The target is the DRBM domain of maternal effect protein staufen from Drosophila melanogaster.

Target (residues named without a prefix): TPMCLVNELARYNKITHQYRLTEERGPAHCKTFTVTLMLGDEEYSADGFKIKKAQHLAASKAIEETMY

Starting antibody Fv (heavy chain H: and light chain L:, each numbered sequentially): VH: QVQLVESGGGVVRPGRSLRLSCAASGFTDDGNFSNWVRQAPGKGLEWVAYILDELNTKYYRDSVKGRFTISRDDSKNTLYLQMNSLRTEDTAVYYCARIFPKGDPKTGKPIIEEVWGLGTTVTVSS VL: DIVMTQSPLSLSVTPGEPASISCRSSQSLVDSQGYSNLDWYLQKPGHSPQLLIYLASKRQSGVPDRFSGSGSGTEYTLKISRVEAEDVGVYYCMQFDVSSRTFGQGTKLEIK

Every structure and every effect on binding described here is a computed prediction, not a measurement.

## Variant 1

Q: H:Phe33 in CDR-H1 rests against His29, and H:Gly103 in CDR-H3 grazes Phe49. True or false: changing H:Phe33 to Tyr and H:Gly103 to Leu leaves predicted binding unchanged.

A: False; predicted binding improves slightly, and both substitutions are kept. The tyrosine still meets His29, while the leucine and H:Pro110 replace H:Pro105 against Phe49. Covering that aromatic ring may help, though neither substitution is tested alone.

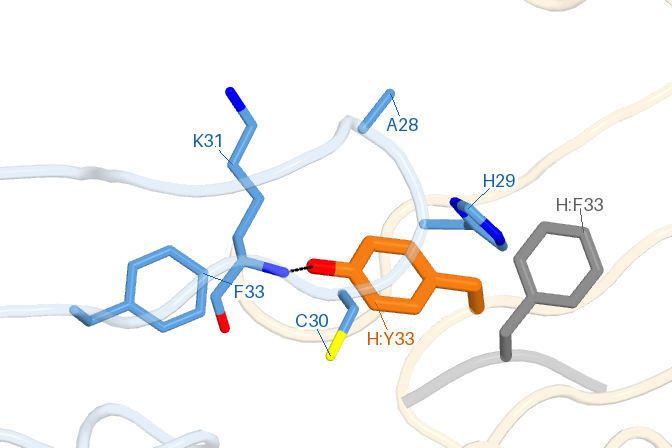
H:Phe33 to Tyr near His29, Cys30 and Lys31, with the old side chain gray, the new one orange and target residues blue. These views use one predicted model apiece and draw its polar contacts as dashes; only those that persist from model to model count as bonds in the text.

## Variant 2

Q: H:Asp29 in CDR-H1 brushes Lys50, and H:Ile112 in CDR-H3 lies against Cys30. What is the binding consequence of H:Asp29 to Glu with H:Ile112 to Leu?

A: Reduced binding is predicted, and the pair is dropped. No reliable pose emerges to explain why such conservative changes hurt.

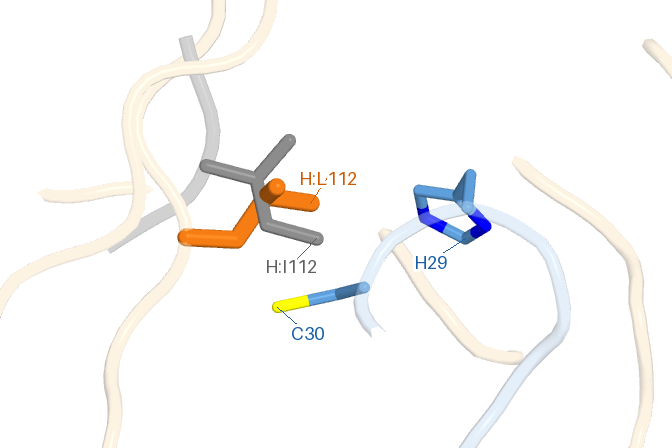
H:Ile112 to Leu beside His29 and Cys30.

## Variant 3

Q: In CDR-L1, L:Gln33 hydrogen-bonds to the Gly26 backbone and L:Tyr35 covers Gly26 and Pro27. Evaluate the effect on affinity of L:Gln33 to Tyr with L:Tyr35 to Gln.

A: Predicted affinity decreases, so the swap is discarded. The pose is uncertain, but this target loop may need the amide and the ring in their original places.

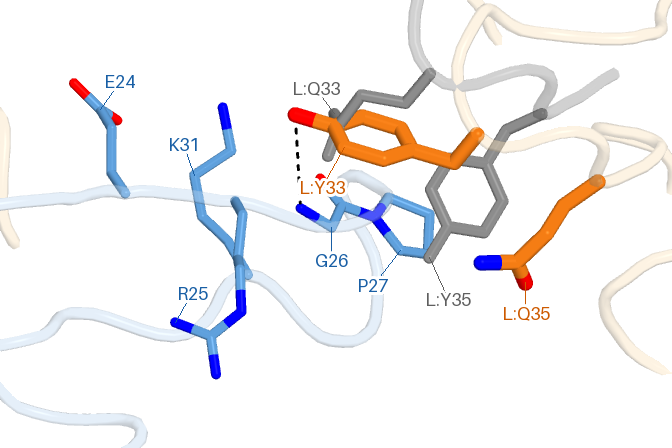
L:Gln33 to Tyr and L:Tyr35 to Gln near Gly26 and Pro27.

## Variant 4

Q: H:Tyr33 contacts His29, while H:Leu55 in CDR-H2 just reaches Glu24. Does a variant with H:Tyr33 to Thr and H:Leu55 to Lys retain less affinity than the best design so far?

A: Yes, it is expected to retain less and is set aside. Losing the ring beside His29 is a plausible cause, although no dependable pose confirms it.

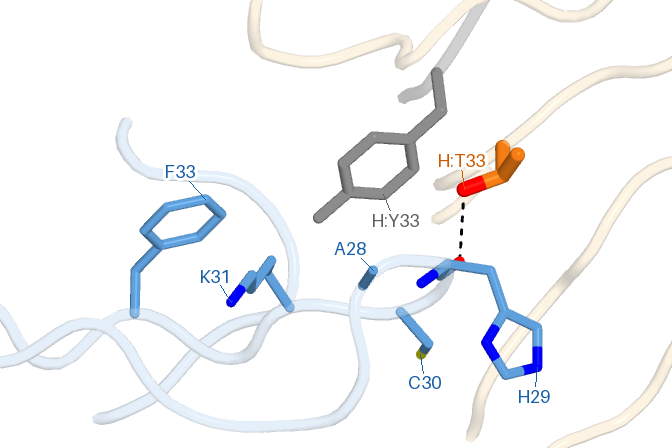
H:Tyr33 to Thr near His29 and Cys30.

## Variant 5

Q: H:Leu52 in CDR-H2 has no consistent target contact. Tighter or looser binding after H:Leu52 to Glu?

A: Much tighter in the prediction, and the substitution is carried forward. The glutamate only skims the target's Phe33. Elsewhere, H:Asp30 gains a salt bridge to Lys53 and L:Asp39 a hydrogen bond to His29, although CDR-H1 loses hydrogen bonds to Phe49 and Lys50, and H:Arg98 nears the like-charged Lys50. Extra negative charge may suit this lysine-rich surface and reseat the binder.

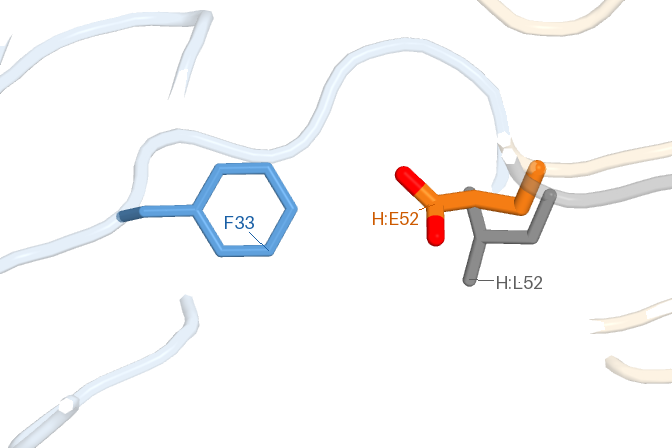
H:Leu52 to Glu beside the target's Phe33.

## Variant 6

Q: H:Thr57 in CDR-H2 makes no lasting target contact. True or false: H:Thr57 to Arg changes binding very little.

A: True, as modelled, so threonine stays. The arginine forms a salt bridge with Glu24, and H:Leu55 reaches Leu21 and Ile51. Repulsion between the arginine and nearby Lys31 may offset those gains. The Lys53 salt bridge also disappears.

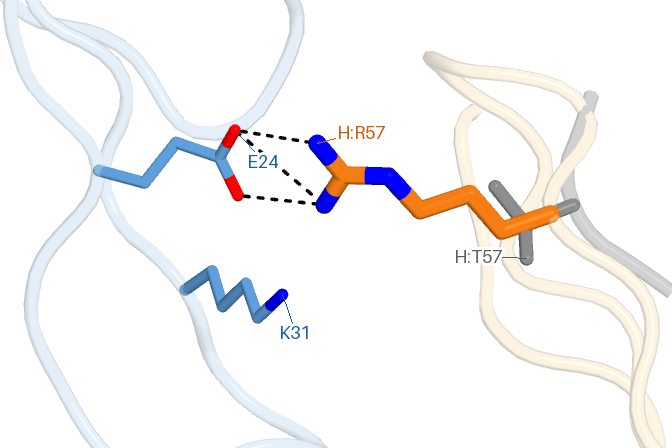
H:Thr57 to Arg with Glu24 and Lys31.

## Variant 7

Q: L:Phe96 in CDR-L3 presses against Ala28 and His29. Summarise the binding consequence of L:Phe96 to His.

A: Predicted binding is greatly reduced, and phenylalanine stays. The new histidine meets His29 but not Ala28, and H:Tyr33 loses its hold on Cys30 and Lys31. A smaller, more polar ring probably fills this site less well.

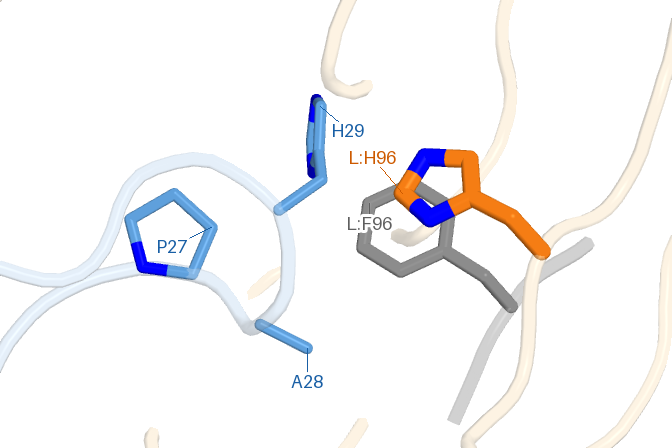
L:Phe96 to His near Pro27, Ala28 and His29.

## Variant 8

Q: H:Glu54 in CDR-H2 lies against Phe33, Lys50 and Ile51, forming a salt bridge to Lys50 and a hydrogen bond to the Ile51 backbone. H:Pro101 in CDR-H3 touches Cys30 and Phe49. How does H:Glu54 to Asp with H:Pro101 to Val affect affinity?

A: Computed affinity decreases, and neither is kept. Both new residues preserve the old contacts, but H:Tyr33 slips off His29 and Cys30. The shorter acid might shift its neighbours to reach Lys50, though the valine could also contribute.

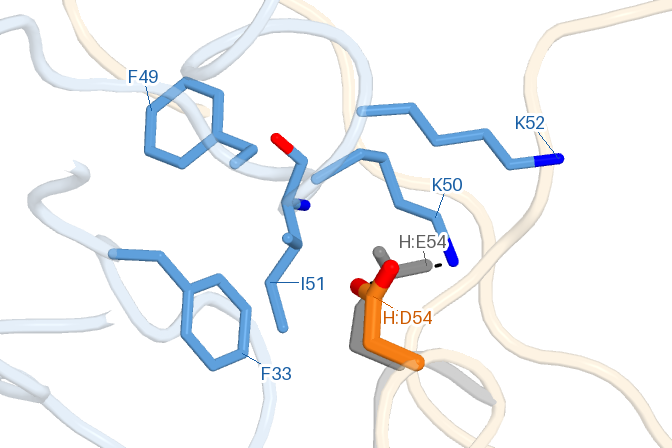
H:Glu54 to Asp among Phe33, Lys50 and Ile51.

## Variant 9

Q: H:Glu54 bonds to Lys50 and Ile51, and L:Asp39 in CDR-L1 hydrogen-bonds to His29. Does H:Glu54 to Ile with L:Asp39 to Ala leave less affinity than the best design so far?

A: Yes, far less is predicted, and the pair is rejected. There is no trustworthy pose, but neither nonpolar side chain can make those polar bonds, which likely matters.

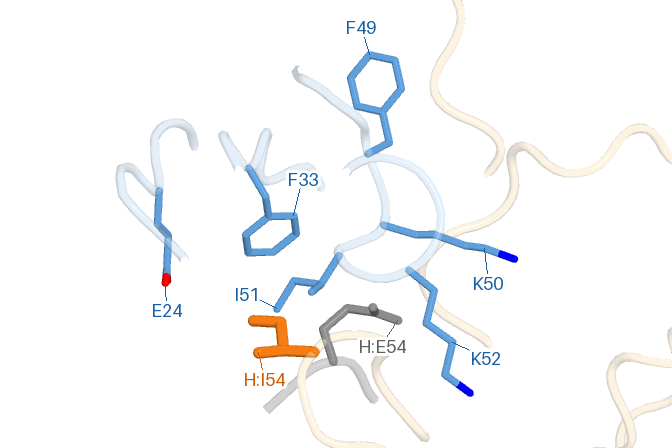
H:Glu54 to Ile near Phe33, Lys50 and Ile51.

## Variant 10

Q: L:Asp39 bonds to His29, while L:Asp97 in CDR-L3 grazes Ala28. Tighter or looser binding after L:Asp39 to Tyr and L:Asp97 to Tyr?

A: Much looser, as computed, so both aspartates remain. L:Tyr39 touches His29 and still hydrogen-bonds to it, L:Tyr97 finds no stable partner, and H:Tyr33 moves from His29 and Cys30 to Ala28. Crowding around His29 or the loss of negative charge could be responsible.

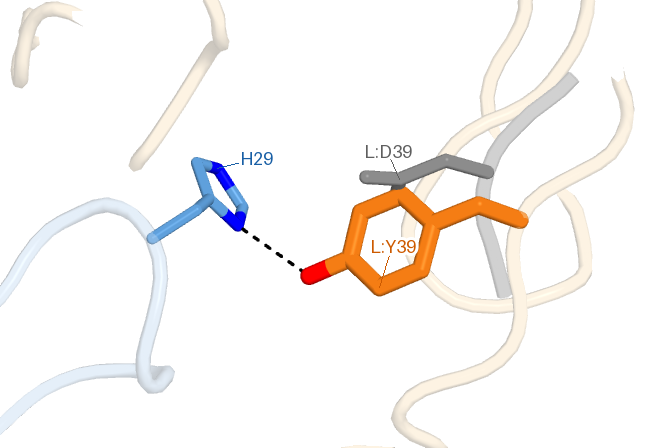
L:Asp39 to Tyr beside His29.

## Variant 11

Q: H:Asp29 brushes Lys50, and L:Leu55 in CDR-L2 sits against Pro27 and His29. True or false: H:Asp29 to Leu with L:Leu55 to Met changes binding very little.

A: False; predicted binding deteriorates sharply, and both are dropped. H:Leu29 has no regular contact, and the methionine keeps only Pro27. Poorer enclosure of His29 may hurt, as may removing an acid near Lys50.

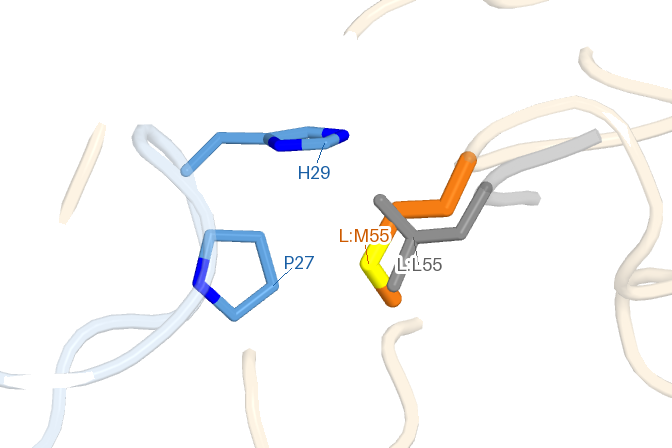
L:Leu55 to Met with Pro27 and His29.

## Variant 12

Q: H:Lys102 in CDR-H3 has only a glancing contact with Phe49. Summarise the binding consequence of H:Lys102 to Arg.

A: Modelled binding is essentially unaltered, so lysine stays. Arginine keeps both the charge and the faint contact. The salt bridge from H:Asp30 to Lys53 vanishes at no evident cost, suggesting that it is dispensable.

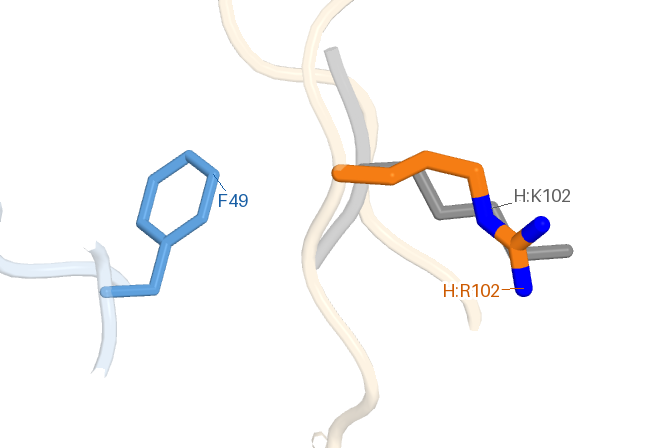
H:Lys102 to Arg beside Phe49.

## Variant 13

Q: In CDR-H3, H:Ile99 leans on His29, and H:Pro101 on Cys30 and Phe49. Evaluate the effect on affinity of H:Ile99 to Thr with H:Pro101 to Val.

A: There is no discernible effect on predicted affinity, and the pair is not adopted. Threonine lets go of His29, while valine preserves the proline's contacts. New hydrogen bonds from H:Asn32 to the backbone of Ala28 and His29 may compensate.

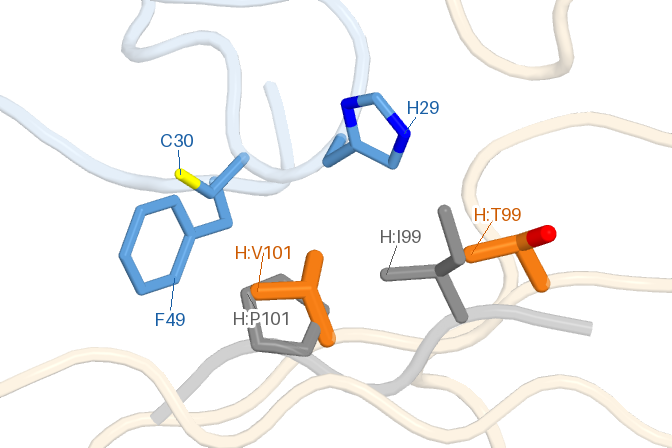
H:Ile99 to Thr and H:Pro101 to Val near His29, Cys30 and Phe49.

## Variant 14

Q: H:Ile99 rests on His29 in the best design so far. Does a variant with only H:Ile99 to Thr retain less affinity?

A: Yes, it is predicted to retain less, so isoleucine stays. The smaller, polar threonine scarcely reaches His29, which probably costs useful packing. By comparison, H:Val101 appears to have offset this loss in variant 13.

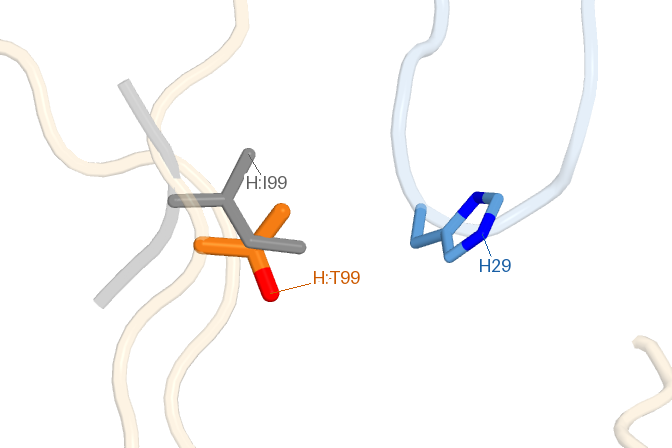
H:Ile99 to Thr beside His29.

## Variant 15

Q: H:Lys102 skims Phe49, and L:Asp97 skims Ala28. Tighter or looser binding after H:Lys102 to Leu and L:Asp97 to Ile?

A: Looser, by prediction, and neither is retained. Leucine still hardly meets Phe49, and isoleucine has no settled contact. Both H:Asp53 and H:Glu54 lose their salt bridges to Lys50, so the harm may be indirect.

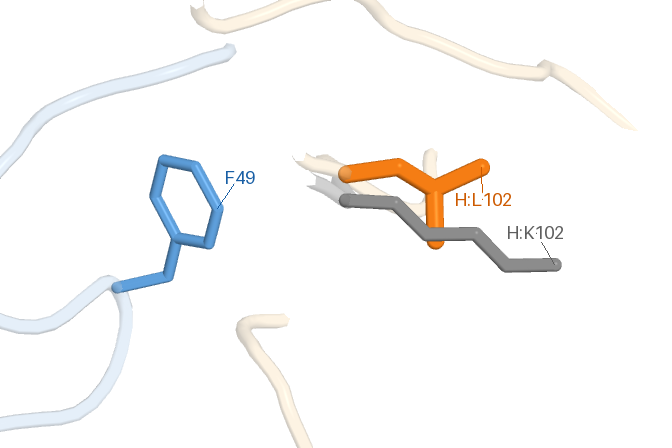
H:Lys102 to Leu beside Phe49.

## Variant 16

Q: The ring of L:Phe96 covers Ala28 and His29. True or false: L:Phe96 to Gly changes binding very little.

A: False; computed binding deteriorates severely, and the substitution is rejected. The binder cannot be placed with confidence. Together with the histidine result, this suggests that the site needs a large hydrophobic side chain.

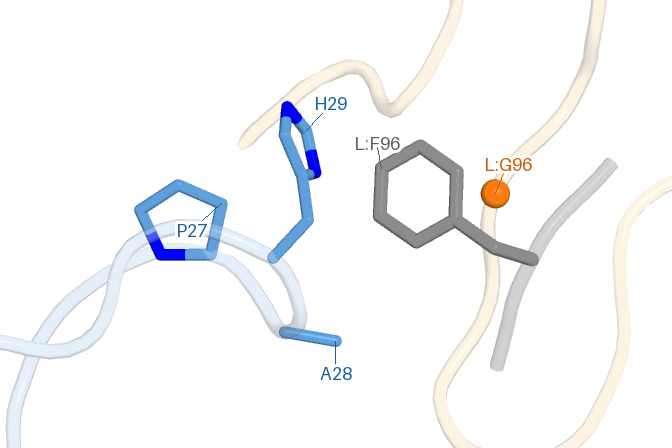
L:Phe96 to Gly near Pro27, Ala28 and His29.

## Variant 17

Q: L:Gln33 touches Gly26 and hydrogen-bonds to its backbone, while L:Arg101 in CDR-L3 brushes His29. What is the binding consequence of L:Gln33 to Ser with L:Arg101 to His?

A: Greatly reduced binding is predicted, and the pair is discarded. Serine may be too short to reach Gly26, but the pose is unreliable and either substitution could be responsible.

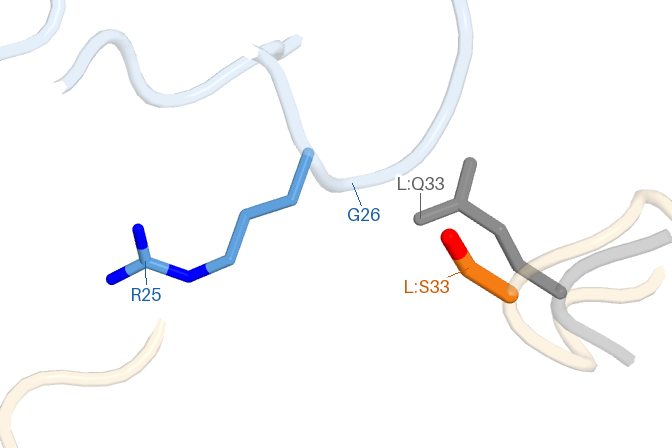
L:Gln33 to Ser near Arg25 and Gly26.

## Variant 18

Q: H:Asn32 in CDR-H1 makes only light contact with Phe49. Evaluate the effect of H:Asn32 to Pro on affinity.

A: Modelled affinity decreases steeply, so asparagine stays. Proline grazes Phe49 and Lys50. That lysine gains a salt bridge to H:Asp30 but loses its bonds to H:Gly31 and H:Glu54 and now lies near H:Arg72. Proline's restricted backbone probably distorts the loop.

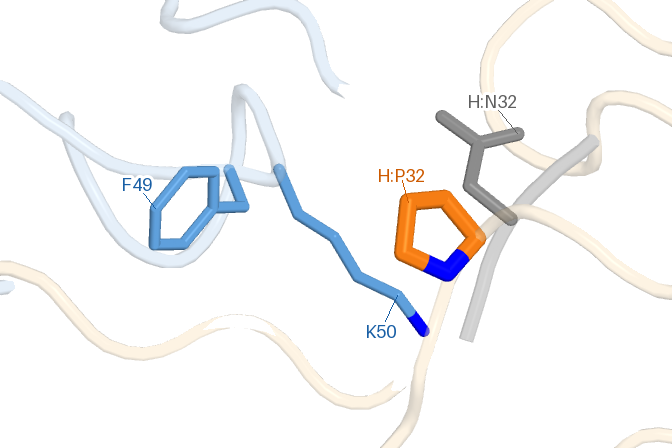
H:Asn32 to Pro with Phe49 and Lys50.

## Variant 19

Q: Neither H:Thr57 in CDR-H2 nor L:Val98 in CDR-L3 consistently touches the target. Does a variant with H:Thr57 to Arg and L:Val98 to Glu retain less affinity than the best design so far?

A: No, it is predicted to hold more, and both are kept. The arginine forms a salt bridge with Glu24, the glutamate forms one with Lys31, and H:Leu55 reaches Leu21. Since the arginine alone changed little, the glutamate seems to make the difference, perhaps by balancing the lysine that would otherwise repel the arginine.

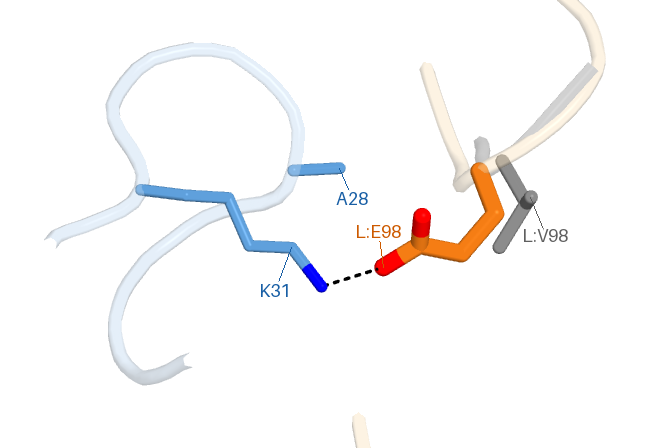
L:Val98 to Glu near Ala28 and Lys31.

## The resulting design

Variant 19 is the overall best, with far better predicted binding than the start and a moderately confident interface. It carries H:Phe33 to Tyr, H:Leu52 to Glu, H:Thr57 to Arg, H:Gly103 to Leu and L:Val98 to Glu.

Final sequence: VH: QVQLVESGGGVVRPGRSLRLSCAASGFTDDGNYSNWVRQAPGKGLEWVAYIEDELNRKYYRDSVKGRFTISRDDSKNTLYLQMNSLRTEDTAVYYCARIFPKLDPKTGKPIIEEVWGLGTTVTVSS VL: DIVMTQSPLSLSVTPGEPASISCRSSQSLVDSQGYSNLDWYLQKPGHSPQLLIYLASKRQSGVPDRFSGSGSGTEYTLKISRVEAEDVGVYYCMQFDESSRTFGQGTKLEIK

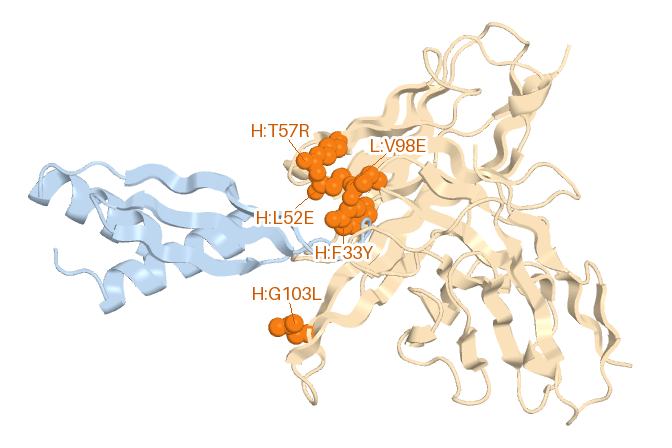
The final complex, with the target pale blue, the binder pale orange and side chains that differ from the start as orange spheres.

## What this target wants

The predictions favor a close fit around the target loop from Gly26 to Cys30. His29 is best surrounded by aromatic rings at H:33 and L:96, hydrophobic side chains at H:Ile99 and L:Leu55, and a compact hydrogen-bond partner at L:Asp39. Single substitutions support L:Phe96 and H:Ile99 most directly. The others rest on paired changes, as do L:Gln33 and L:Tyr35 along Gly26 and Pro27, H:Ile112 at Cys30, and H:Leu103 over Phe49.

They also favor acids facing the target's lysines: H:Asp53 and H:Glu54 at Lys50, and L:Glu98 at Lys31, accompanied by H:Arg57 at Glu24. H:Glu52 brings the largest predicted gain despite hardly touching the target.

The predictions argue against smaller or more polar replacements for the hydrophobic residues around His29, against proline at H:32, and against combinations that strip acids from the interface. They offer no clear reward for a positive charge placed near Lys31 without an acid to balance it.